A tryptophan and a nearby histidine share a loop in this site on calpastatin from Alphaproteobacteria, flanked by helices that carry both nonpolar and charged side chains. The binder is an 88-residue minibinder of three helices, with helices 1 and 3 facing the target.

Target sequence: MSDDDPFDLRRFVEAQAPVIETAMAELAAGRKRTHWMWFVFPQLEGLGSSAMAKRYAIGSAAEARAFLVHEVLGERLRACTRLVVAAERPLAEIFGAPDDLKFKSSMTLFAEAAPRETLFAEAIARCCGGARDTATLRRLAQ

Starting binder: MSESEKEKQEKILKAFDEFVSFAYKAERNIRKSKNPKEVLRYLQKKFRDFQKELKEAGFDNEDTKDILSYVEMVIARLARLVEEKKKR

Predicted structure:
């Protein structure tokens, strides 16, 4: 009963803690400048090939839902997502390549995992031209 | 030669995970320690050891640069916490 973390979400909590304030400040300024994408806007497993991408990949829709209800991670993701939407700038200017595509992939994952929550669908509509990431959709359907 | 490279990547990731776990605890240790500079010096040694491991493995790609950039951010934050505690 002492360890209720079946997805090891602790890995995100620990990695985010020292950088999350910097990440939010950069997003509020409308430009990512430092390296935090893996932990802050995670993608579905199978999309990235590097060791870090694999380590911080979300393994399933169930893990994505657990991330969203996590008392720390869920609120951080929502706050960061709102900052991106509020920037009113093209993703390529905020994130650069390829992190702009990682944002779209991440928003697709969380929109699919929590279809009744409107924030991630709003981010897709306003920042991604309304297009979801087909690679993410294919992998979720498997 | 993908097997040898996979072993190098796993070793580096294990070292990274150990650094992250220790650094996460280090903020609390700094705030509670009578000697916060000692906590920071140990963490800086772990960073130097990590850098040496990367160099010896011959691992120099975009992943390695991103990892080192992250670690540098963490060290800088913890150093600022040490300086803030000294002012109290």

Nothing here is measured in a lab: the structures are computed, and each effect is judged by how a prediction model scores the interface. Each variant is made from, and compared with, the best design so far, called the working design. Substitutions come in pairs, so an outcome belongs to both.

## L13W/D17Y

In binder helix 1, Leu13 rests on target Ala51, and Asp17 forms a salt bridge with target Arg55. What happens when both become aromatic?

Prediction: Binding is greatly reduced in the model. Trp13 reaches target Ala51 and Met52, while Tyr17 lies against Arg55 with no charge to pair with it. Binder Phe16 and Ile67 lose their contacts with target Tyr56 and Met52, respectively. The lost salt bridge and added bulk may both contribute.

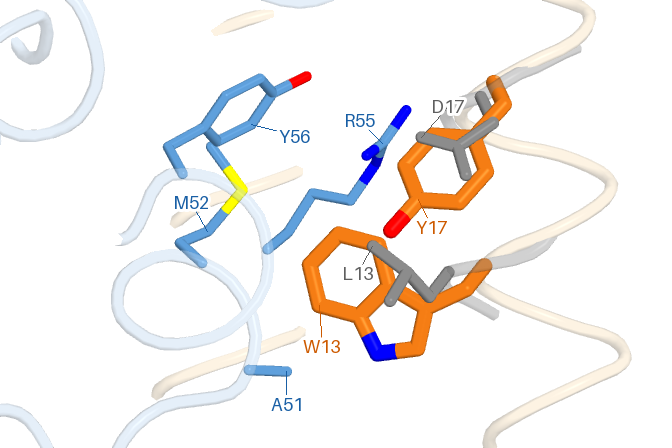
L13W/D17Y beside target Ala51, Met52, Arg55 and Tyr56, with old side chains gray, new ones orange and target residues blue. Only one of the repeated predictions is pictured each time, with dashes for its possible hydrogen bonds; the text counts only contacts that most of the models share.

## Y70H/V74F

In binder helix 3, Tyr70 hydrogen-bonds to the backbone of target Ala15 and touches Ala15, Val19 and Phe39, while Val74 meets target Pro18. How do histidine and phenylalanine compare?

Prediction: This variant is far less likely to bind, by the model. His70 keeps Val19 and Phe39 but loses Ala15, probably because it is too short to reach. Phe74 still meets only Pro18.

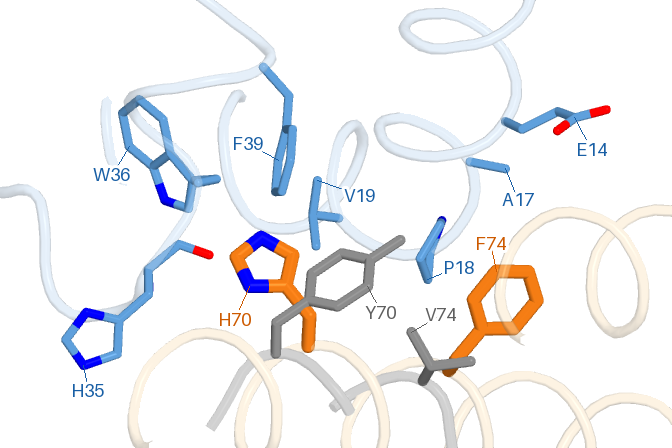
Y70H/V74F near target Pro18, Val19, His35 and Phe39.

## D17W/R77K

Binder Asp17 pairs with target Arg55, and Arg77 in helix 3 leans on target Pro18. What if they become tryptophan and lysine?

Prediction: The variant is inferior by the score. Trp17 touches Arg55 without a salt bridge, and Lys77 only grazes target Ala17, Pro18 and Glu21. Both aromatic replacements of Asp17 suggest that its charge matters, though neither is tested alone.

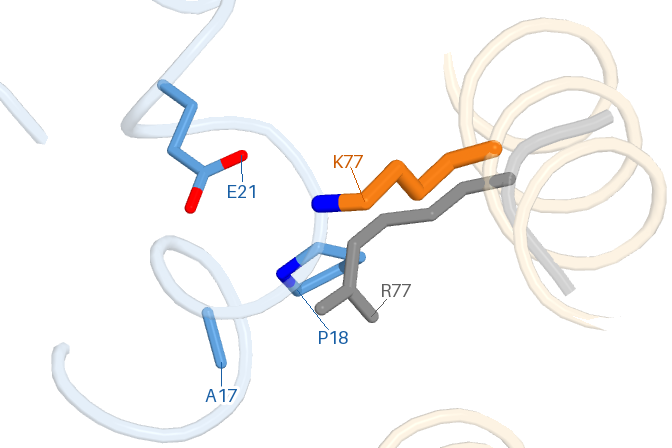
R77K beside target Ala17, Pro18 and Glu21.

## E27H/N61P

Neither binder Glu27, in helix 1, nor Asn61, at the start of helix 3, touches the target consistently. Do histidine and proline make a difference there?

Prediction: Predicted binding is improved, and this becomes the working design. His27 settles against target Pro18, which binder Arg77 leaves, while Pro61 stays off the target. The histidine ring may suit the proline's nonpolar face, and Pro61 may steady the start of its helix.

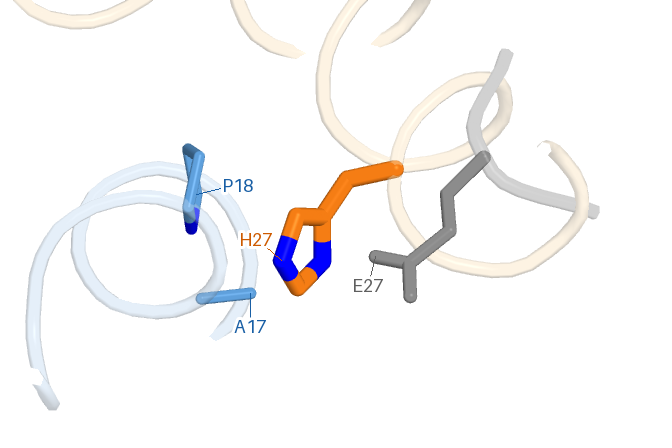
E27H beside target Ala17 and Pro18.

## F16V/Y24M

Along binder helix 1, Phe16 sits against target Met52 and Tyr56, and Tyr24 against target Glu14 and Ala17. What follows when valine and methionine replace these rings?

Prediction: The predicted effect is strongly negative. Val16 retains only Met52, and Met24 only Glu14. Binder Asp63 also loses its hydrogen bond to the backbone of target Ala51. Each ring seems to span two target residues in a way these replacements do not.

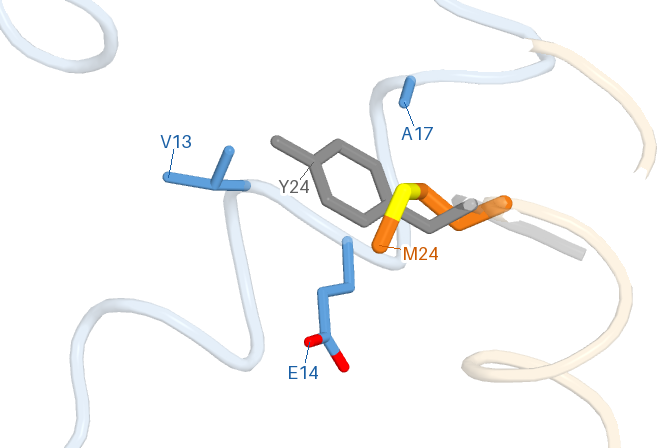
Y24M beside target Val13, Glu14 and Ala17.

## Y24K/Y70I

Binder Tyr24 covers target Glu14 and Ala17, while Tyr70 engages target Ala15, Val19 and Phe39. How does the design fare with lysine and isoleucine instead?

Prediction: By the model, binding is much less likely. The binder cannot be placed reliably, so no new contacts can be described. Isoleucine has no hydroxyl for the hydrogen bond to Ala15, which may be part of the cause.

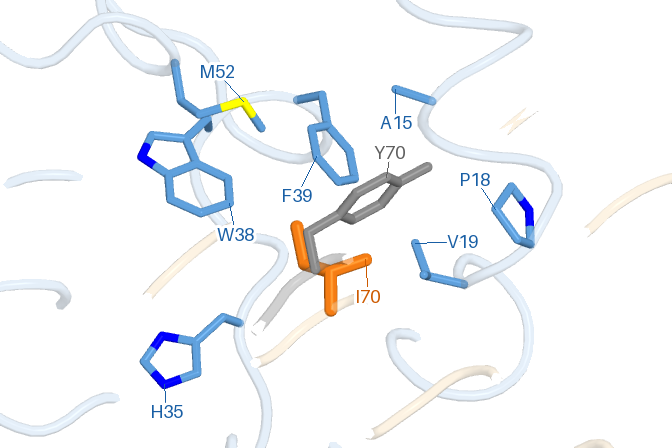
Y70I with target Ala15, Val19, Phe39 and Met52.

## Y24E/R77D

Binder Tyr24 lies on target Glu14 and Ala17, and Arg77 now forms a salt bridge with target Glu21. What do two acidic substitutions do?

Prediction: Predicted binding is sharply reduced. The binder shifts on the target, with Glu24 close to the like charge of Glu14 but bonding to target Arg55 and Tyr56. Asp77 touches Pro18 in place of Glu21. Binder Phe16 loses target Met52, and binder Val20 loses Glu14 and Ala15. Repulsion from the target's glutamates plausibly drives the shift.

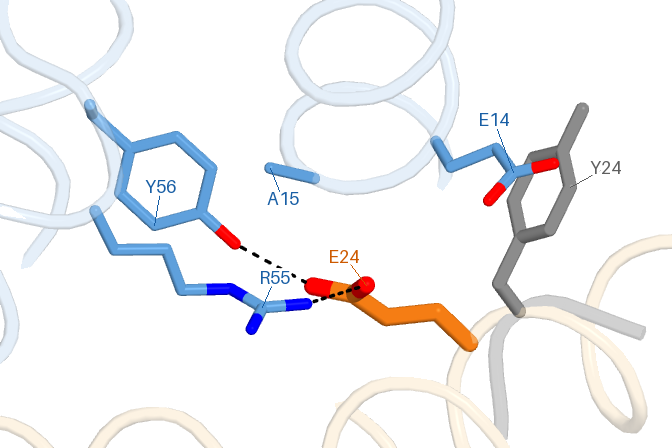
Y24E with target Glu14, Ala15, Arg55 and Tyr56, the old binder overlaid on the new pose.

## L13T/F16A

Binder Leu13 now only brushes target Ala51, whereas Phe16 contacts target Met52 and Tyr56. What comes of shrinking them to threonine and alanine?

Prediction: The result is far inferior by the score. Thr13 skims target Ala51 and Arg55, and Ala16 hardly reaches Met52. As with Val16, the Tyr56 contact disappears, suggesting that this patch needs a large side chain.

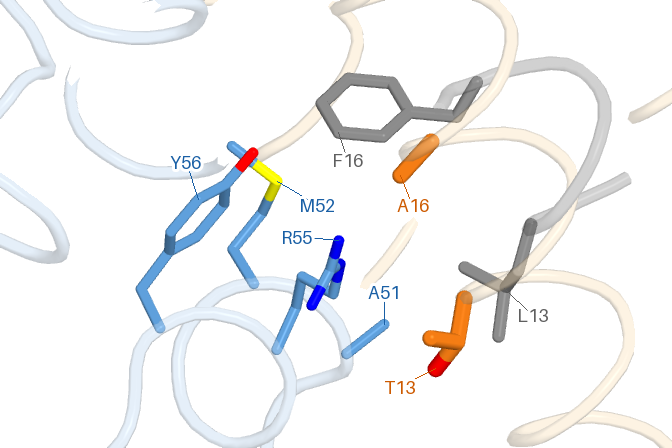
L13T/F16A beside target Ala51, Met52, Arg55 and Tyr56.

## L13M/K55R

Binder Leu13 makes slight contact with target Ala51, and binder Lys55, in helix 2, has no regular partner on the target. What about methionine and arginine?

Prediction: This variant is more likely to bind, by the model, and both substitutions enter the working design. Met13 lightly touches target Ala51 and Arg55, while the binder's own Arg55 stays out of the interface. Binder Tyr70 gains contact with target Met52. These small changes do not clearly explain the gain.

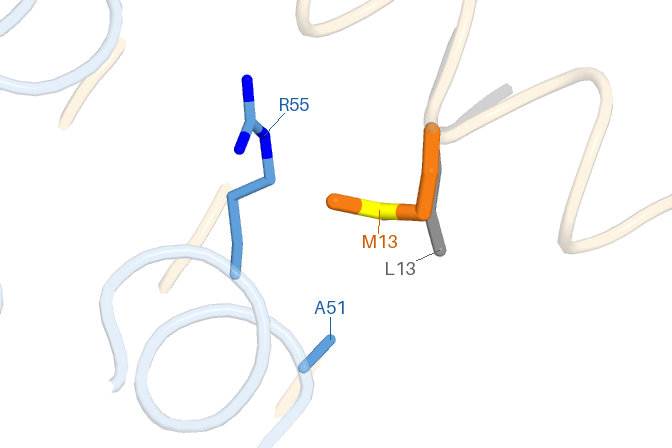
L13M beside target Ala51 and Arg55.

## A26M/M73D

Binder Ala26, in helix 1, makes no lasting target contact, while Met73, in helix 3, lies across target Val19, Thr34 and His35. What happens with methionine at 26 and aspartate at 73?

Prediction: The predicted effect is positive, and the pair is carried forward. Asp73 gives up Val19 but keeps Thr34 and His35, hydrogen-bonding to both the backbone and side chain of His35. Binder His27 adds target Ala17, and Met26 remains off the target. The new hydrogen bonds are a likely reason, although Met26 could help within the binder.

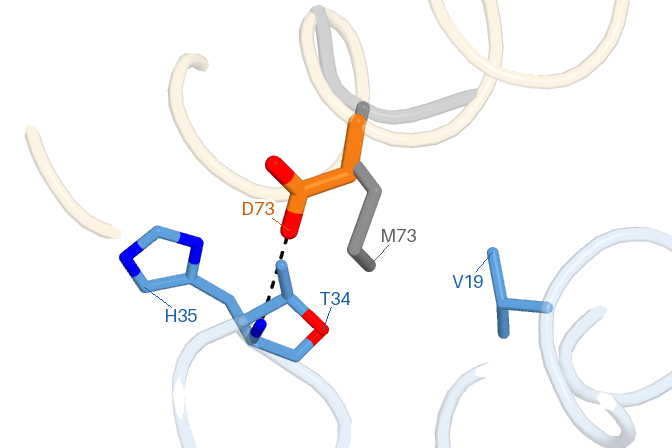
M73D beside target Val19, Thr34 and His35.

## I67E/Y70A

In binder helix 3, Ile67 touches target Met52, and Tyr70 touches target Ala15, Phe39 and Met52. How do glutamate and alanine do in their places?

Prediction: Predicted binding is greatly reduced, and the model finds no dependable arrangement of the two proteins. Placing a charge by Met52 while removing the neighbouring ring probably dismantles the nonpolar centre of the interface.

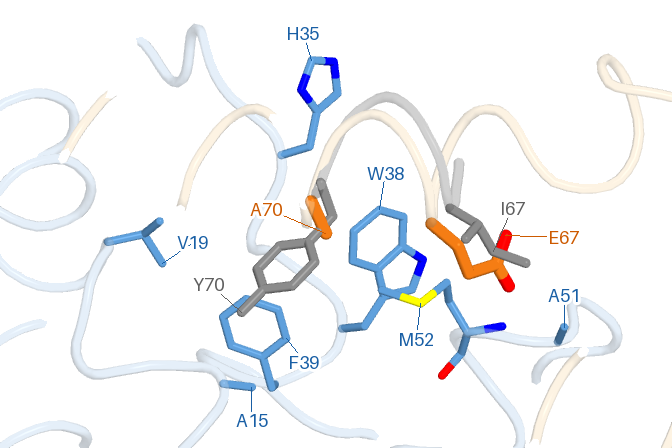
I67E/Y70A overlaid on the earlier design's pose, with target Ala15, Phe39 and Met52.

## M13I/E53D

Binder Met13 grazes target Ala51 and Arg55, and Glu53, in helix 2, has no consistent target contact. What is the effect of isoleucine and aspartate?

Prediction: The pair is inferior by the score. Ile13 sits more firmly on Ala51 and Arg55, and Asp53 stays clear of the target. However, binder Phe59 loses target Ala51, and binder Asp63 loses both target Ser50 and its hydrogen bond to Ala51. Closer contact at position 13 may come at these residues' expense.

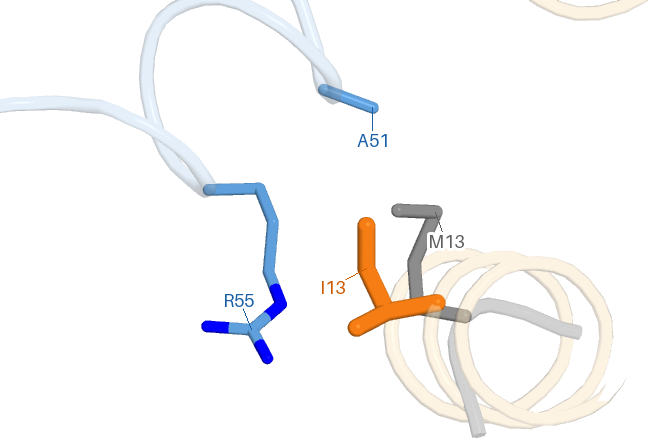
M13I beside target Ala51 and Arg55.

## Y24H/D63S

Binder Tyr24 meets target Glu14 and Ala17, while Asp63, in helix 3, touches target Ser50 and hydrogen-bonds to the Ala51 backbone. What if histidine and serine take over?

Prediction: Binding is less likely, by the model. His24 keeps both partners, but Ser63 has no stable target contact, and binder Phe59 leaves Ala51. Losing the aspartate's hydrogen bond is a plausible cause, though the smaller ring at 24 may also count.

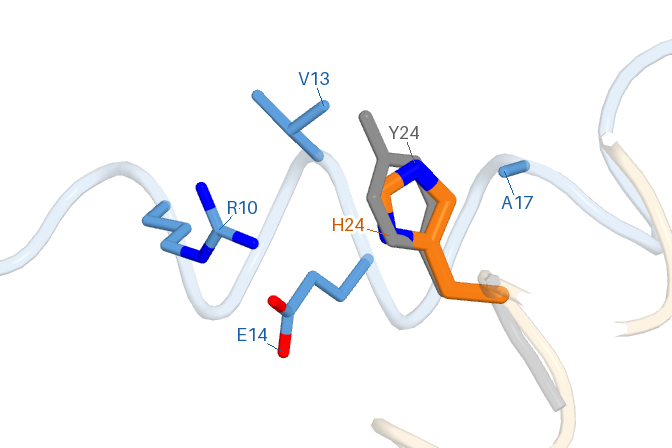
Y24H beside target Arg10, Val13, Glu14 and Ala17.

## Y24V/D66S

With binder Tyr24 on target Glu14 and Ala17, and Asp66 of helix 3 against target Trp38, how do valine and serine compare?

Prediction: The predicted effect is negative. Val24 and Ser66 keep those same partners, but binder Val20 loses target Ala15, and binder His27 loses target Ala17. Helix 1 may sit less snugly without the tyrosine.

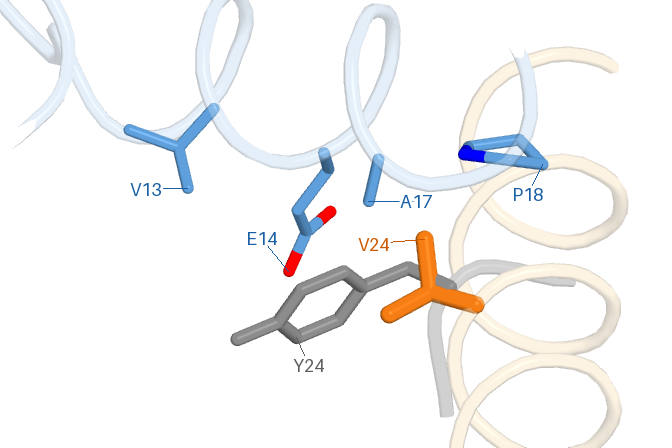
Y24V beside target Val13, Glu14, Ala17 and Pro18.

## T64V/R77P

In binder helix 3, Thr64 has no regular target contact, and Arg77 pairs with target Glu21. What do valine and proline bring?

Prediction: Predicted binding is reduced. Val64 stays off the target, and Pro77 just reaches target Thr22, with no salt bridge. Binder Gln9 gains target Ala51 and Lys54, but binder Tyr70 loses Met52. The missing charge pair and proline's tendency to disturb helices could both contribute.

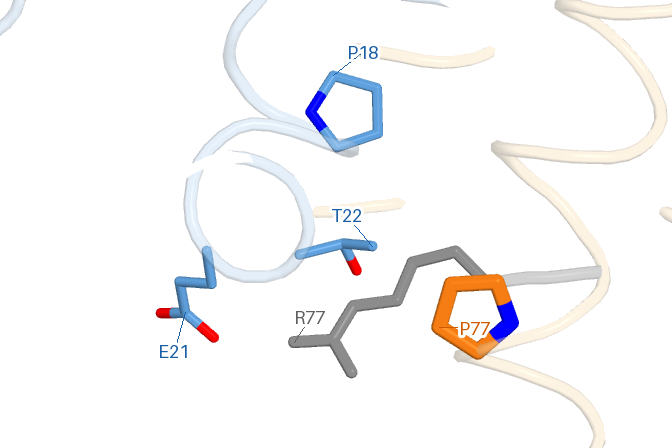
R77P beside target Pro18, Glu21 and Thr22.

## M13I/Y70L

Binder Met13 skims target Ala51 and Arg55, while Tyr70 hydrogen-bonds to target Ala15 and touches Phe39 and Met52. How do isoleucine and leucine fare?

Prediction: The variant is much less likely to bind, by the model. Ile13 again presses on Ala51 and Arg55. Leu70 contacts target His35, Trp38 and Phe39, giving up Ala15 and Met52, and binder Asp73 loses its packing against His35. The drop exceeds that of M13I/E53D, which points toward the loss of tyrosine.

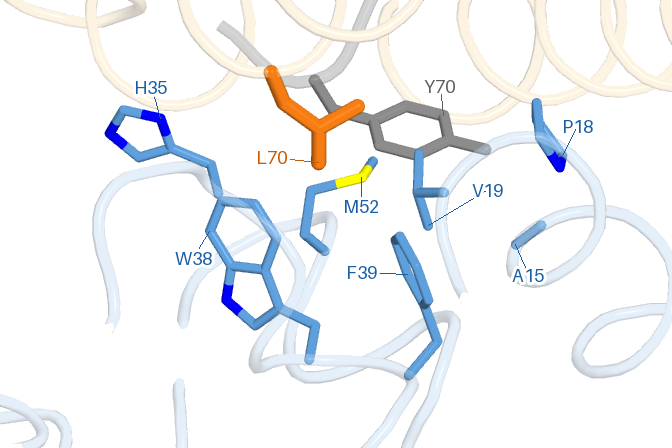
Y70L with target Ala15, His35, Trp38, Phe39 and Met52.

## The resulting design

The best design overall is the one reached with A26M/M73D. It carries L13M/A26M/E27H/K55R/N61P/M73D, has a confidently predicted interface, and is far superior to the starting binder by the score.

Final binder: MSESEKEKQEKIMKAFDEFVSFAYKMHRNIRKSKNPKEVLRYLQKKFRDFQKELREAGFDPEDTKDILSYVEDVIARLARLVEEKKKR

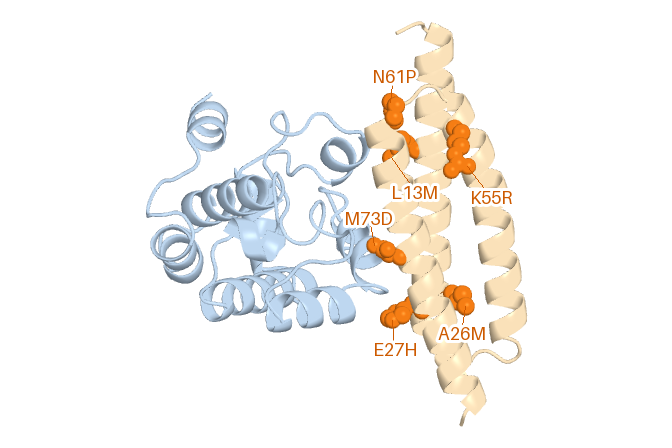
The whole final complex, with the target pale blue, the binder pale orange and side chains that differ from the start as orange spheres.

## What does this target want from a binder?

The predictions favor three aromatic anchors, though paired substitutions make each assignment an inference. Binder Tyr70 combines a ring against target Phe39 and Met52 with a hydrogen bond to the Ala15 backbone. Binder Phe16 covers target Met52 and Tyr56, and binder Tyr24 covers target Glu14 and Ala17. Around them, binder Val20, Ile67 and Val74 supply nonpolar contact, and His27 offers a ring to target Ala17 and Pro18.

They also favor matched polar partners: binder Asp17 for target Arg55, Asp63 for the target's Ala51 backbone, Asp73 for target His35, and Arg77 for target Glu21. At binder position 13, light contact from methionine appears sufficient.

The predictions argue against shrinking the aromatic anchors, trading salt bridges for bulk, placing acids beside target Glu14, Glu21 or Met52, and putting proline at binder position 77. A new contact appears to be worth little when it displaces established ones nearby.